# Minibinder design against a Streptococcus iniae DUF1722 protein

The starting design was an 87-residue minibinder of three helices, with no reliably modeled way of sitting on its target. That target was a DUF1722 domain-containing protein from Streptococcus iniae, possibly represented here by a single domain. All structures and binding outcomes below were predictions from a modeled interface, and none was measured.

Target sequence: MIEKREKLLSEKLWAEYKYEVLSKCPRTYLQIREYLKNDFVEVAQVQFLISKAQELEENPFYVINASEHMWGYFKKVATNDEKEAFFALLEAYKKKEVNKRAYYSGLSETFREIP

Starting binder sequence: MSARERFRRALNSLFRAFDVLVARYERAREEAEEGGDDDDEEEEERLRRLLFAAFLFLLIALLRPPESEEEIEEEIEEIARFRRLLQ

In silico complex, binder last:
């Protein structure tokens, strides 16, 4: 049973692509996550599913969801001002009060701290 | 390989580095929390700022993917520069 290498390669590949997949197809995102719970997995199957998701166009709802998913890494360390700014921008984007360019610009200005 | 595929590979490599940076930050936070000295607190803050910068870069790249080949090439170069800062 030499599944250990396939599992490691599959998990590495998944870590590389999970947010792109999430921004395009949450169903495929969940499908790969569920697949990777198995003891035996094949990297070729993960590659196939990633490739299928990559054929789809980005969806604004999925972009918002990916933003919130990534935000989870920062909420323990974000200042109150950073938190308020992120959610204010996200809400404006959800309501279509700002376009994608304005949203990106707002995020960059709000969270710029590194020279 | 197409420019768009090269961009996806570059972006995904940055996601991989981001996961490593998260683990480094959590370790540094534990060290500072366990009664660490000024050096431990400075390391925690440095890693927090790097993690925040990495988050910003990834979020903007995900939310505003480049559309033209010119934009794609520029973004690939920016990712490479940012990856060096994380090392």
């Amino acid at each position: 049973m030499i599944e250990k290498r396939e599992k490691l390669l599959s998990e590495k590949l998944w870590a590389e692509y999970k947010y792109e997949v999430l921004s395009k197809c949450p169903r495929t995102y969940l499908q790969i996550r569920e697949y990777l719970k198995n003891d035996f997995v094949e990297v070729a199957q993960v590659q196939f599913l990633i490739s299928k998701a990559q054929e789809l166009e980005e969806n604004p709802f999925y972009v918002i969801n990916a933003s919130e998913h990534m935000w989870g890494y920062f909420k323990k360390v974000a200042t109150n001002d950073e938190k308020e700014a992120f959610f204010a921008l996200l809400e404006a984007y959800k309501k279509k009060e700002v376009n994608k360019r304005a949203y990106y610009s707002g995020l960059s200005e709000t969270f710029r701290e590194i020279p | 390989m197409s420019a768009r595929e090269r961009f996806r590979r570059a972006l995904n490599s940055l996601f991989r580095a981001f996961d490593v940076l998260v683990a480094r930050y959590e370790r540094a936070r534990e060290e500072a929390e366990e009664g660490g000295d000024d050096d431990d607190e400075e390391e925690e803050e440095r890693l927090r700022r790097l993690l925040f910068a990495a988050f910003l870069f990834l979020l903007i790249a995900l939310l505003r993917p480049p559309e033209s080949e010119e934009e794609i090439e520029e973004e690939i170069e920016e990712i490479a520069r940012f990856r060096r800062l994380l090392q």

In each round, a script made replacements in the best binder so far, called the parent sequence, and the variant was compared with that parent.

## 1. V22A+L62I

Binder V22 in helix 1 was shortened to alanine, and L62 in helix 2 became its isomer isoleucine. Neither had dependable contacts, since the parent's placement was uncertain. Our calculations indicated that the pair was roughly neutral toward complex formation. In the variant, A22 grazed target Y73 and I62 lay against target Y19, but these contacts brought no evident advantage. Neither replacement was kept.

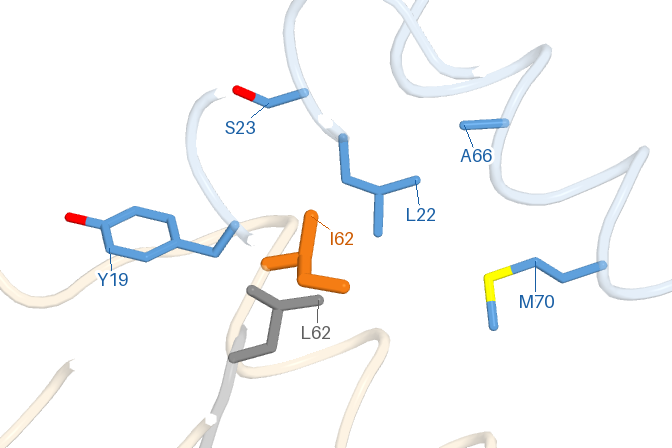
L62I near target Y19, S23 and M70, with the old side chain gray, the new one orange and target residues blue. Here and below, any dashes link polar atoms that lie close in one sampled model; a bond that most other predictions lack is treated as absent in the text.

## 2. L50D

Binder L50 in helix 2, with no established partner, became a negatively charged aspartate. The likely effect was that binding got neither stronger nor weaker. D50 formed a salt bridge with target R112. Exposed charge pairs compete with water and often add little, which may explain the result. The parent sequence stayed the same.

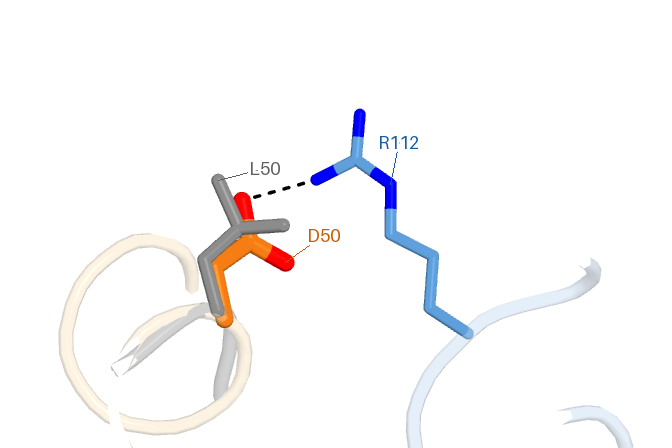
L50D and target R112, with the old binder overlaid on the new pose.

## 3. F18M

In binder helix 1, the aromatic F18, whose contacts were still undefined, gave way to a flexible methionine. The predicted effect on binding was essentially null. The variant also lacked a settled position on the target, so there were no contacts to interpret, and it was set aside.

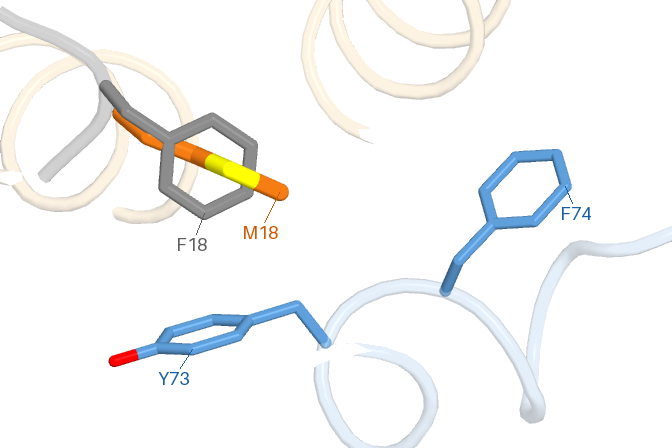
F18M near target Y73 and F74.

## 4. F55Q

Binder F55, in the hydrophobic stretch of helix 2 and likewise without known partners, became a polar glutamine. The replacement was predicted to compromise affinity for the target. No trustworthy binding mode emerged. An amide may have been ill suited to this nonpolar face, though no contacts could confirm that. It was not retained.

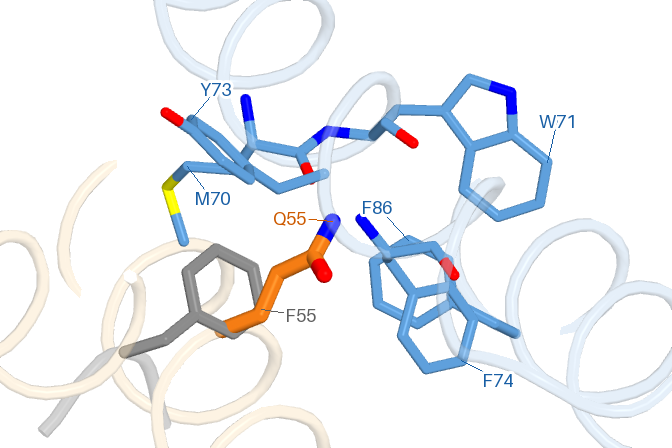
F55Q near target M70, W71, F74 and F86.

## 5. F55M

The same binder phenylalanine, still without a defined seat, was changed to methionine. Our calculations indicated that F55M favored complex formation. The binder now took up a well-defined position, with M55 nestled against target M70, W71 and F74.

Methionine is nonpolar like phenylalanine and flexible like glutamine. This site plausibly needed both properties: a greasy chain able to bend among aromatic rings, with no amide to strip of water. The F55M variant became the parent sequence.

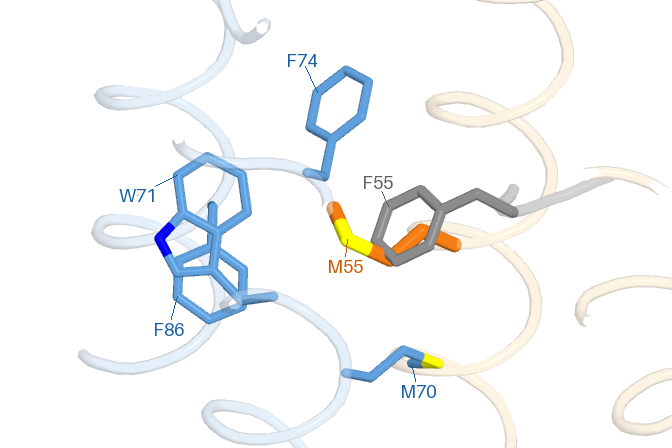
F55M among target M70, W71, F74 and F86.

## 6. N12F+L59A

Binder N12 in helix 1, which lay against target E16 and Y17 and hydrogen-bonded to E20, became phenylalanine. Binder L59 in helix 2, which contacted target S67, M70, F86 and L89, became alanine. The likely effect was that binding got much weaker.

The model no longer placed the binder reliably. Phenylalanine could not supply the hydrogen bond, and alanine may have left a cavity in a largely hydrophobic site, but the two effects could not be separated. Both replacements were dropped.

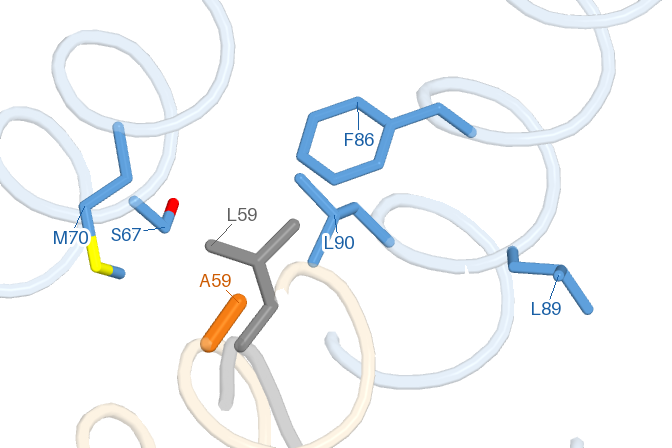
L59A near target S67, M70, F86 and L89.

## 7. F15Y+F52T

Binder F15 in helix 1 rested on target Y19 and M70, and binder F52 in helix 2 on target F74 and E82. The first gained a hydroxyl as tyrosine, and the second shrank to threonine. The predicted effect on binding was unfavorable.

The binder's placement again became uncertain. Burying a hydroxyl, losing an aromatic ring, or both could have been responsible. The parent kept its two phenylalanines.

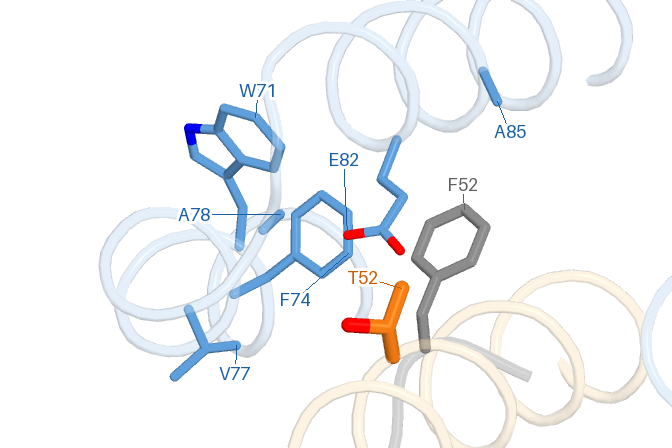
F52T near target W71, F74 and E82.

## 8. N12H+R49K

Binder N12, the hydrogen-bond partner of target E20, became histidine, while R49 in helix 2, which leaned on target I114, became lysine. The pair was predicted to leave affinity about unchanged.

H12 still lay against target E16 and Y17 and hydrogen-bonded to both Y17 and E20, whereas K49 only brushed I114. Elsewhere, binder R81 gained a hydrogen bond to target S108, binder R8 lost its salt bridge to target E58, and binder R64 approached the like charge of target K100. Histidine apparently preserved asparagine's polar role, and the other shifts may have offset one another. Neither replacement was carried forward.

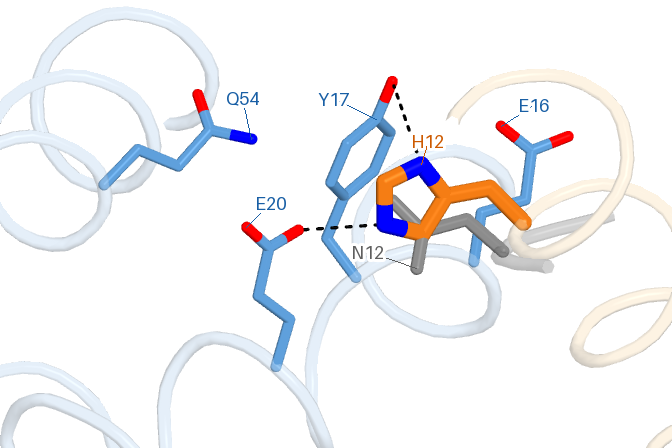
N12H beside target E16, Y17 and E20.

## 9. F18L+L59F

Binder F18, which touched target M70, became leucine, and binder L59, seated among target S67, M70, F86 and L89, became phenylalanine. Our calculations indicated that this exchange strongly disfavored complex formation.

No dependable arrangement of the complex remained. A rigid ring may have crowded the site at 59, although the loss of the ring at 18 could also have mattered. The variant was discarded.

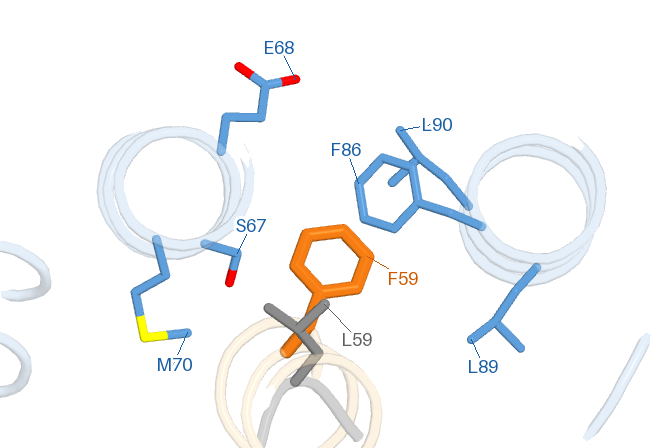
L59F near target S67, M70, F86 and L89.

## 10. D19P

Binder D19 in helix 1, which formed a salt bridge with target K18, became proline. The likely effect was that binding got weaker.

P19 touched target A15, E16 and Y19 but could not pair with the lysine. Binder F15 and R16 picked up contacts, while binder R8 lost its salt bridge to target E20. Proline lacks the backbone NH that a helix needs, so distortion of helix 1 probably added to the cost of the lost charge pairs. D19 stayed.

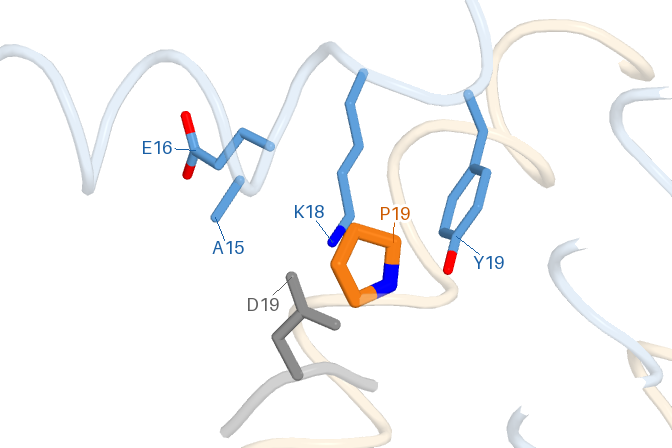
D19P beside target A15, E16, K18 and Y19.

## 11. Y25F+I60A

Binder Y25 in helix 1, in only glancing contact with target Y73 and V77, became phenylalanine. Binder I60 in helix 2, lodged against target L89, K100, Y103 and Y104, became alanine. The predicted effect on binding was unfavorable.

F25 settled against target V77, but A60 reached only K100, and binder R8 lost its salt bridge to target E58. The missing hydrophobic packing at 60 was a plausible cause, though this pair could not establish it. Neither replacement was kept.

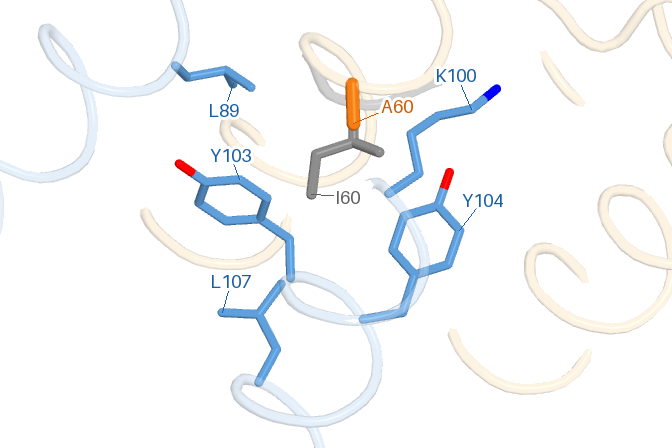
I60A near target L89, K100, Y103 and Y104.

## 12. Y25F

This round removed only the hydroxyl of binder Y25, the residue that skimmed target Y73 and V77. The replacement was predicted to compromise affinity.

F25 again rested on target V77, and the contacts did not explain the decline. Since Y25F was unfavorable alone, the previous result could not be pinned on I60A. The tyrosine was retained.

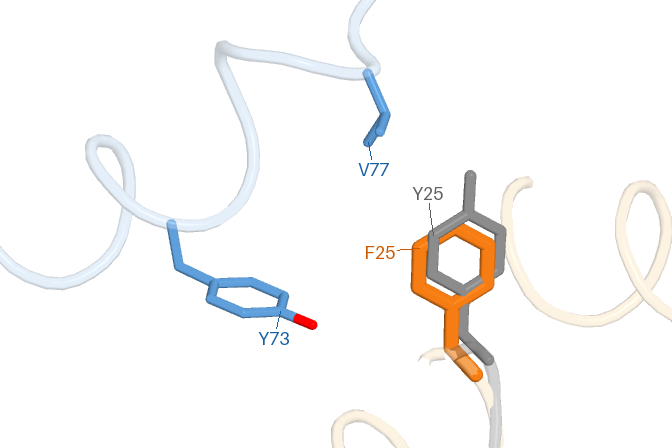
Y25F beside target Y73 and V77.

## 13. L59V

Binder L59, in contact with target S67, M70, F86 and L89, was shortened by one carbon to valine. Our calculations indicated that L59V favored complex formation.

V59 touched only target S67 and F86, but its neighbors shifted: binder M55 traded target F74 for F86, and binder F18 reached target Y73. Binder R8 moved away from the like charge of target K24 and also lost its bridge to E58. A slightly smaller side chain may have let the helices seat better. Alanine and phenylalanine had both appeared in strongly unfavorable pairs, consistent with a narrow size preference without proving it. L59V joined F55M in the parent sequence.

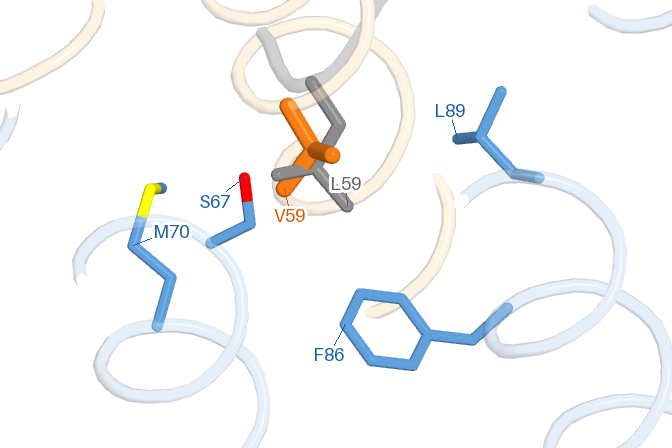
L59V among target S67, M70, F86 and L89.

## 14. R48K

Binder R48 in helix 2 lay along target F74 and V77, hydrogen-bonded to the V77 backbone and formed a salt bridge with E82. It became lysine, which carries the same charge. The likely effect was that binding got weaker.

K48 kept both polar interactions and the V77 contact but lost target F74. Binder E78 also left target Y104, and added packing by binder M55, V59 and F82 did not compensate. Arginine's longer side chain and flat guanidinium probably covered the aromatic surface better. R48 stayed.

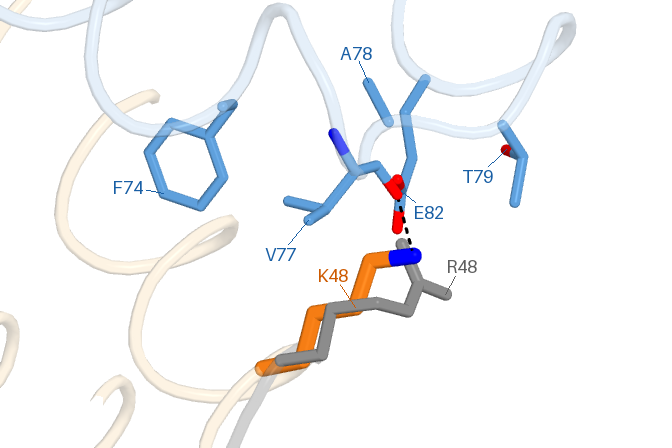
R48K beside target F74, V77 and E82.

## 15. L85F

Binder L85, near the end of helix 3 and resting on target F111, was enlarged to phenylalanine. The predicted effect on binding was about null.

F85 reached target I114 as well as F111. Binder R49 and L50 also met I114, and binder F82 met F111. These contacts involved the end of the target chain, where exposure and mobility may have limited their value. The replacement was not adopted.

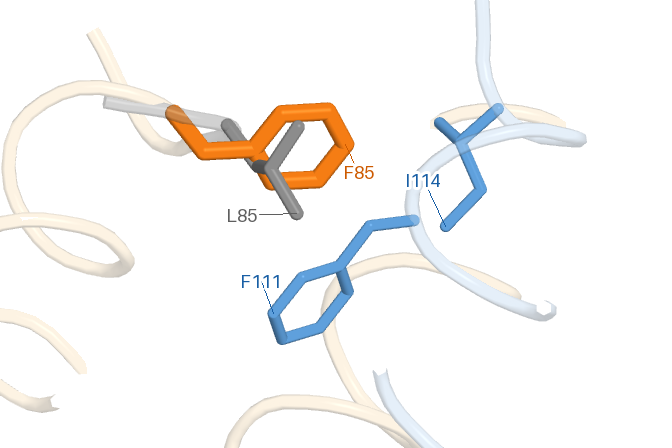
L85F beside target F111 and I114.

## 16. L63M+L85R

Binder L63, at the end of helix 2 against target L89, L90 and Y93, became methionine. Binder L85, on target F111, became arginine. Together they were predicted to boost affinity greatly.

M63 kept the same partners, while R85 stayed on target F111 and added a hydrogen bond to its backbone. Binder R49 and L50 reached target I114, binder N12 packed against target E20, and binder V59 lost target F86. Methionine may have fitted its hydrophobic patch more comfortably, and arginine offered a polar anchor that leucine and phenylalanine could not. Neither was tested alone, so the credit belonged to the pair, and both entered the parent sequence.

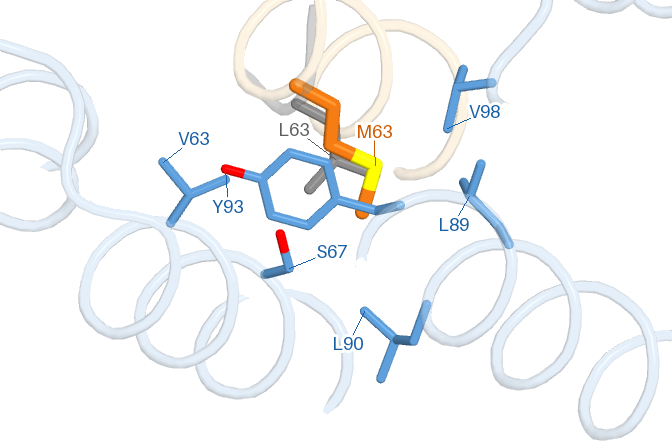
L63M near target L89, L90, Y93 and V98.

## 17. R8A

Binder R8 in helix 1, which by now leaned only on target Q54, was cut back to alanine. Our calculations indicated that R8A was roughly neutral toward complex formation.

A8 made only faint contact with target Y17, E20 and Q54. Binder R16 gained a salt bridge to target E16 as binder D19 lost its bridge to K18. Binder L56 and M63 gained packing while F18 lost some. These trades may have balanced, and R8 appeared dispensable, but the parent was left unchanged.

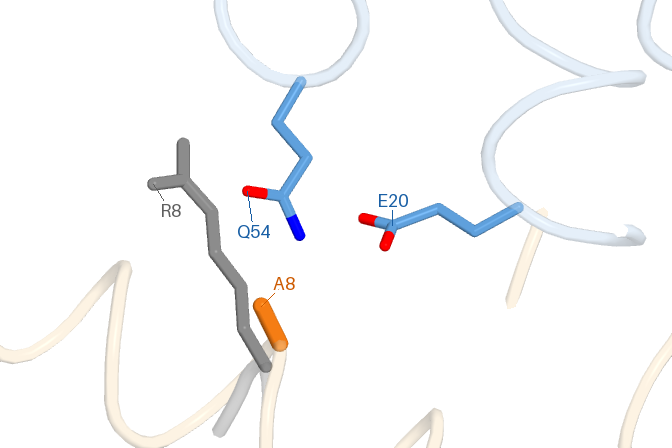
R8A near target E20 and Q54.

## 18. E75D

Binder E75 in helix 3 lay against target K100 and Y104, with a salt bridge to the first and a hydrogen bond to the second. It was shortened to aspartate. The likely effect was that binding got neither stronger nor weaker.

D75 lost target Y104 but paired with both K100 and R101, and binder E71 also bridged to K100. This basic patch seemed to accept more than one arrangement of acidic residues. E75 was retained.

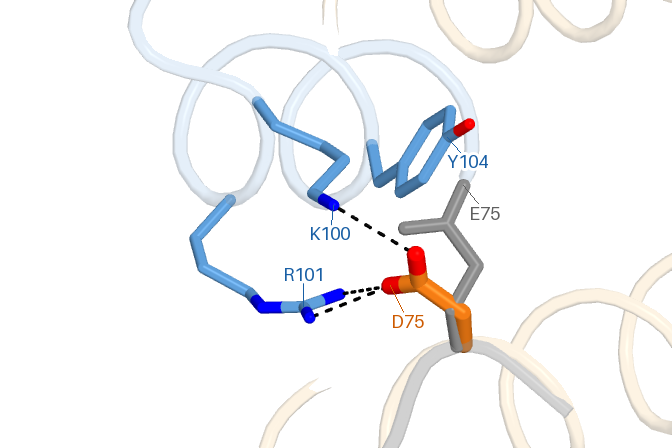
E75D beside target K100, R101 and Y104.

## 19. R16Y

Binder R16 in helix 1, lying on target A15 and E16, became tyrosine. The predicted effect on binding was essentially null.

Y16 covered the same residues, while binder N12 lost some packing with target E20. The arginine had formed no salt bridge in this parent, which may explain why its charge was not missed. R16Y was not carried forward.

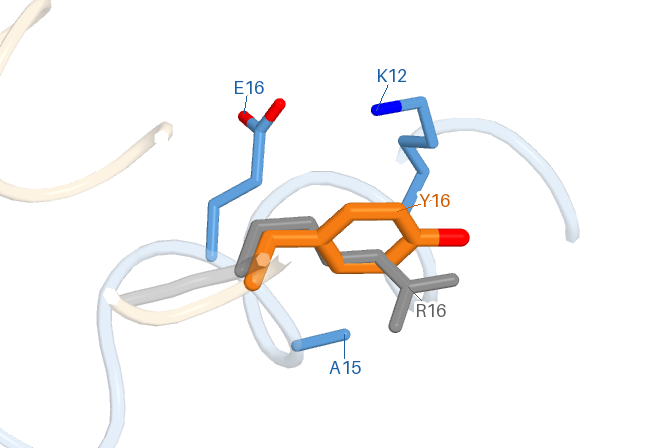
R16Y near target K12, A15 and E16.

## The final design and what the target wanted

The best design came from round 16 and carried F55M+L59V+L63M+L85R. It had a confidently modeled interface and was predicted to bind far better than the start.

Final binder sequence: MSARERFRRALNSLFRAFDVLVARYERAREEAEEGGDDDDEEEEERLRRLLFAAMLFLVIALMRPPESEEEIEEEIEEIARFRRRLQ

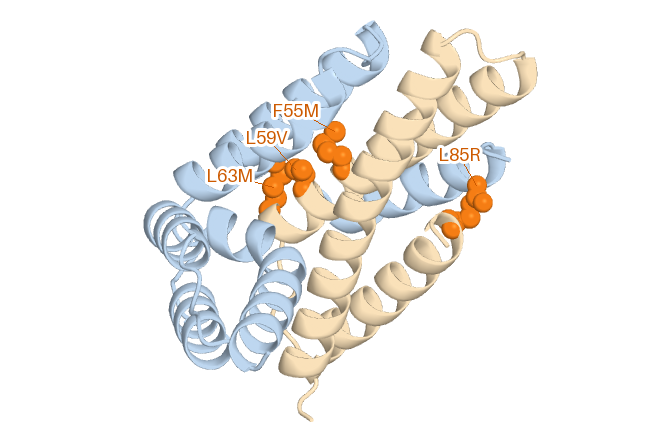
The final complex, with the target pale blue, the binder pale orange and the side chains that differ from the start as orange spheres.

The predictions favored a hydrophobic helix 2 in which fit mattered more than bulk. At binder position 55, against target M70, W71 and F86, flexible methionine was preferred to phenylalanine or glutamine. At 59, beside target S67, compact valine was preferred to leucine. M63 on target L89, L90 and Y93 was favored jointly with R85 on target F111. Binder F15, F18, F52 and I60 completed the nonpolar face in the model, though their individual contributions to that interface were not isolated.

Around this core, the predictions favored arginine at binder position 48, spanning target F74, V77 and E82, and tyrosine at 25. They were also consistent with a hydrogen-bond donor at 12 for target E20, an acid at 19 for target K18, and either acid at 75 for target K100. Binder positions 8 and 16 tolerated the replacements tried.

The modeled results argued against a polar amide at 55, proline at 19, and even the conservative R48K and Y25F. They also suggested caution with very small or aromatic side chains at 59, and with adding contacts at the edge of the interface in the expectation that more contact alone would strengthen binding.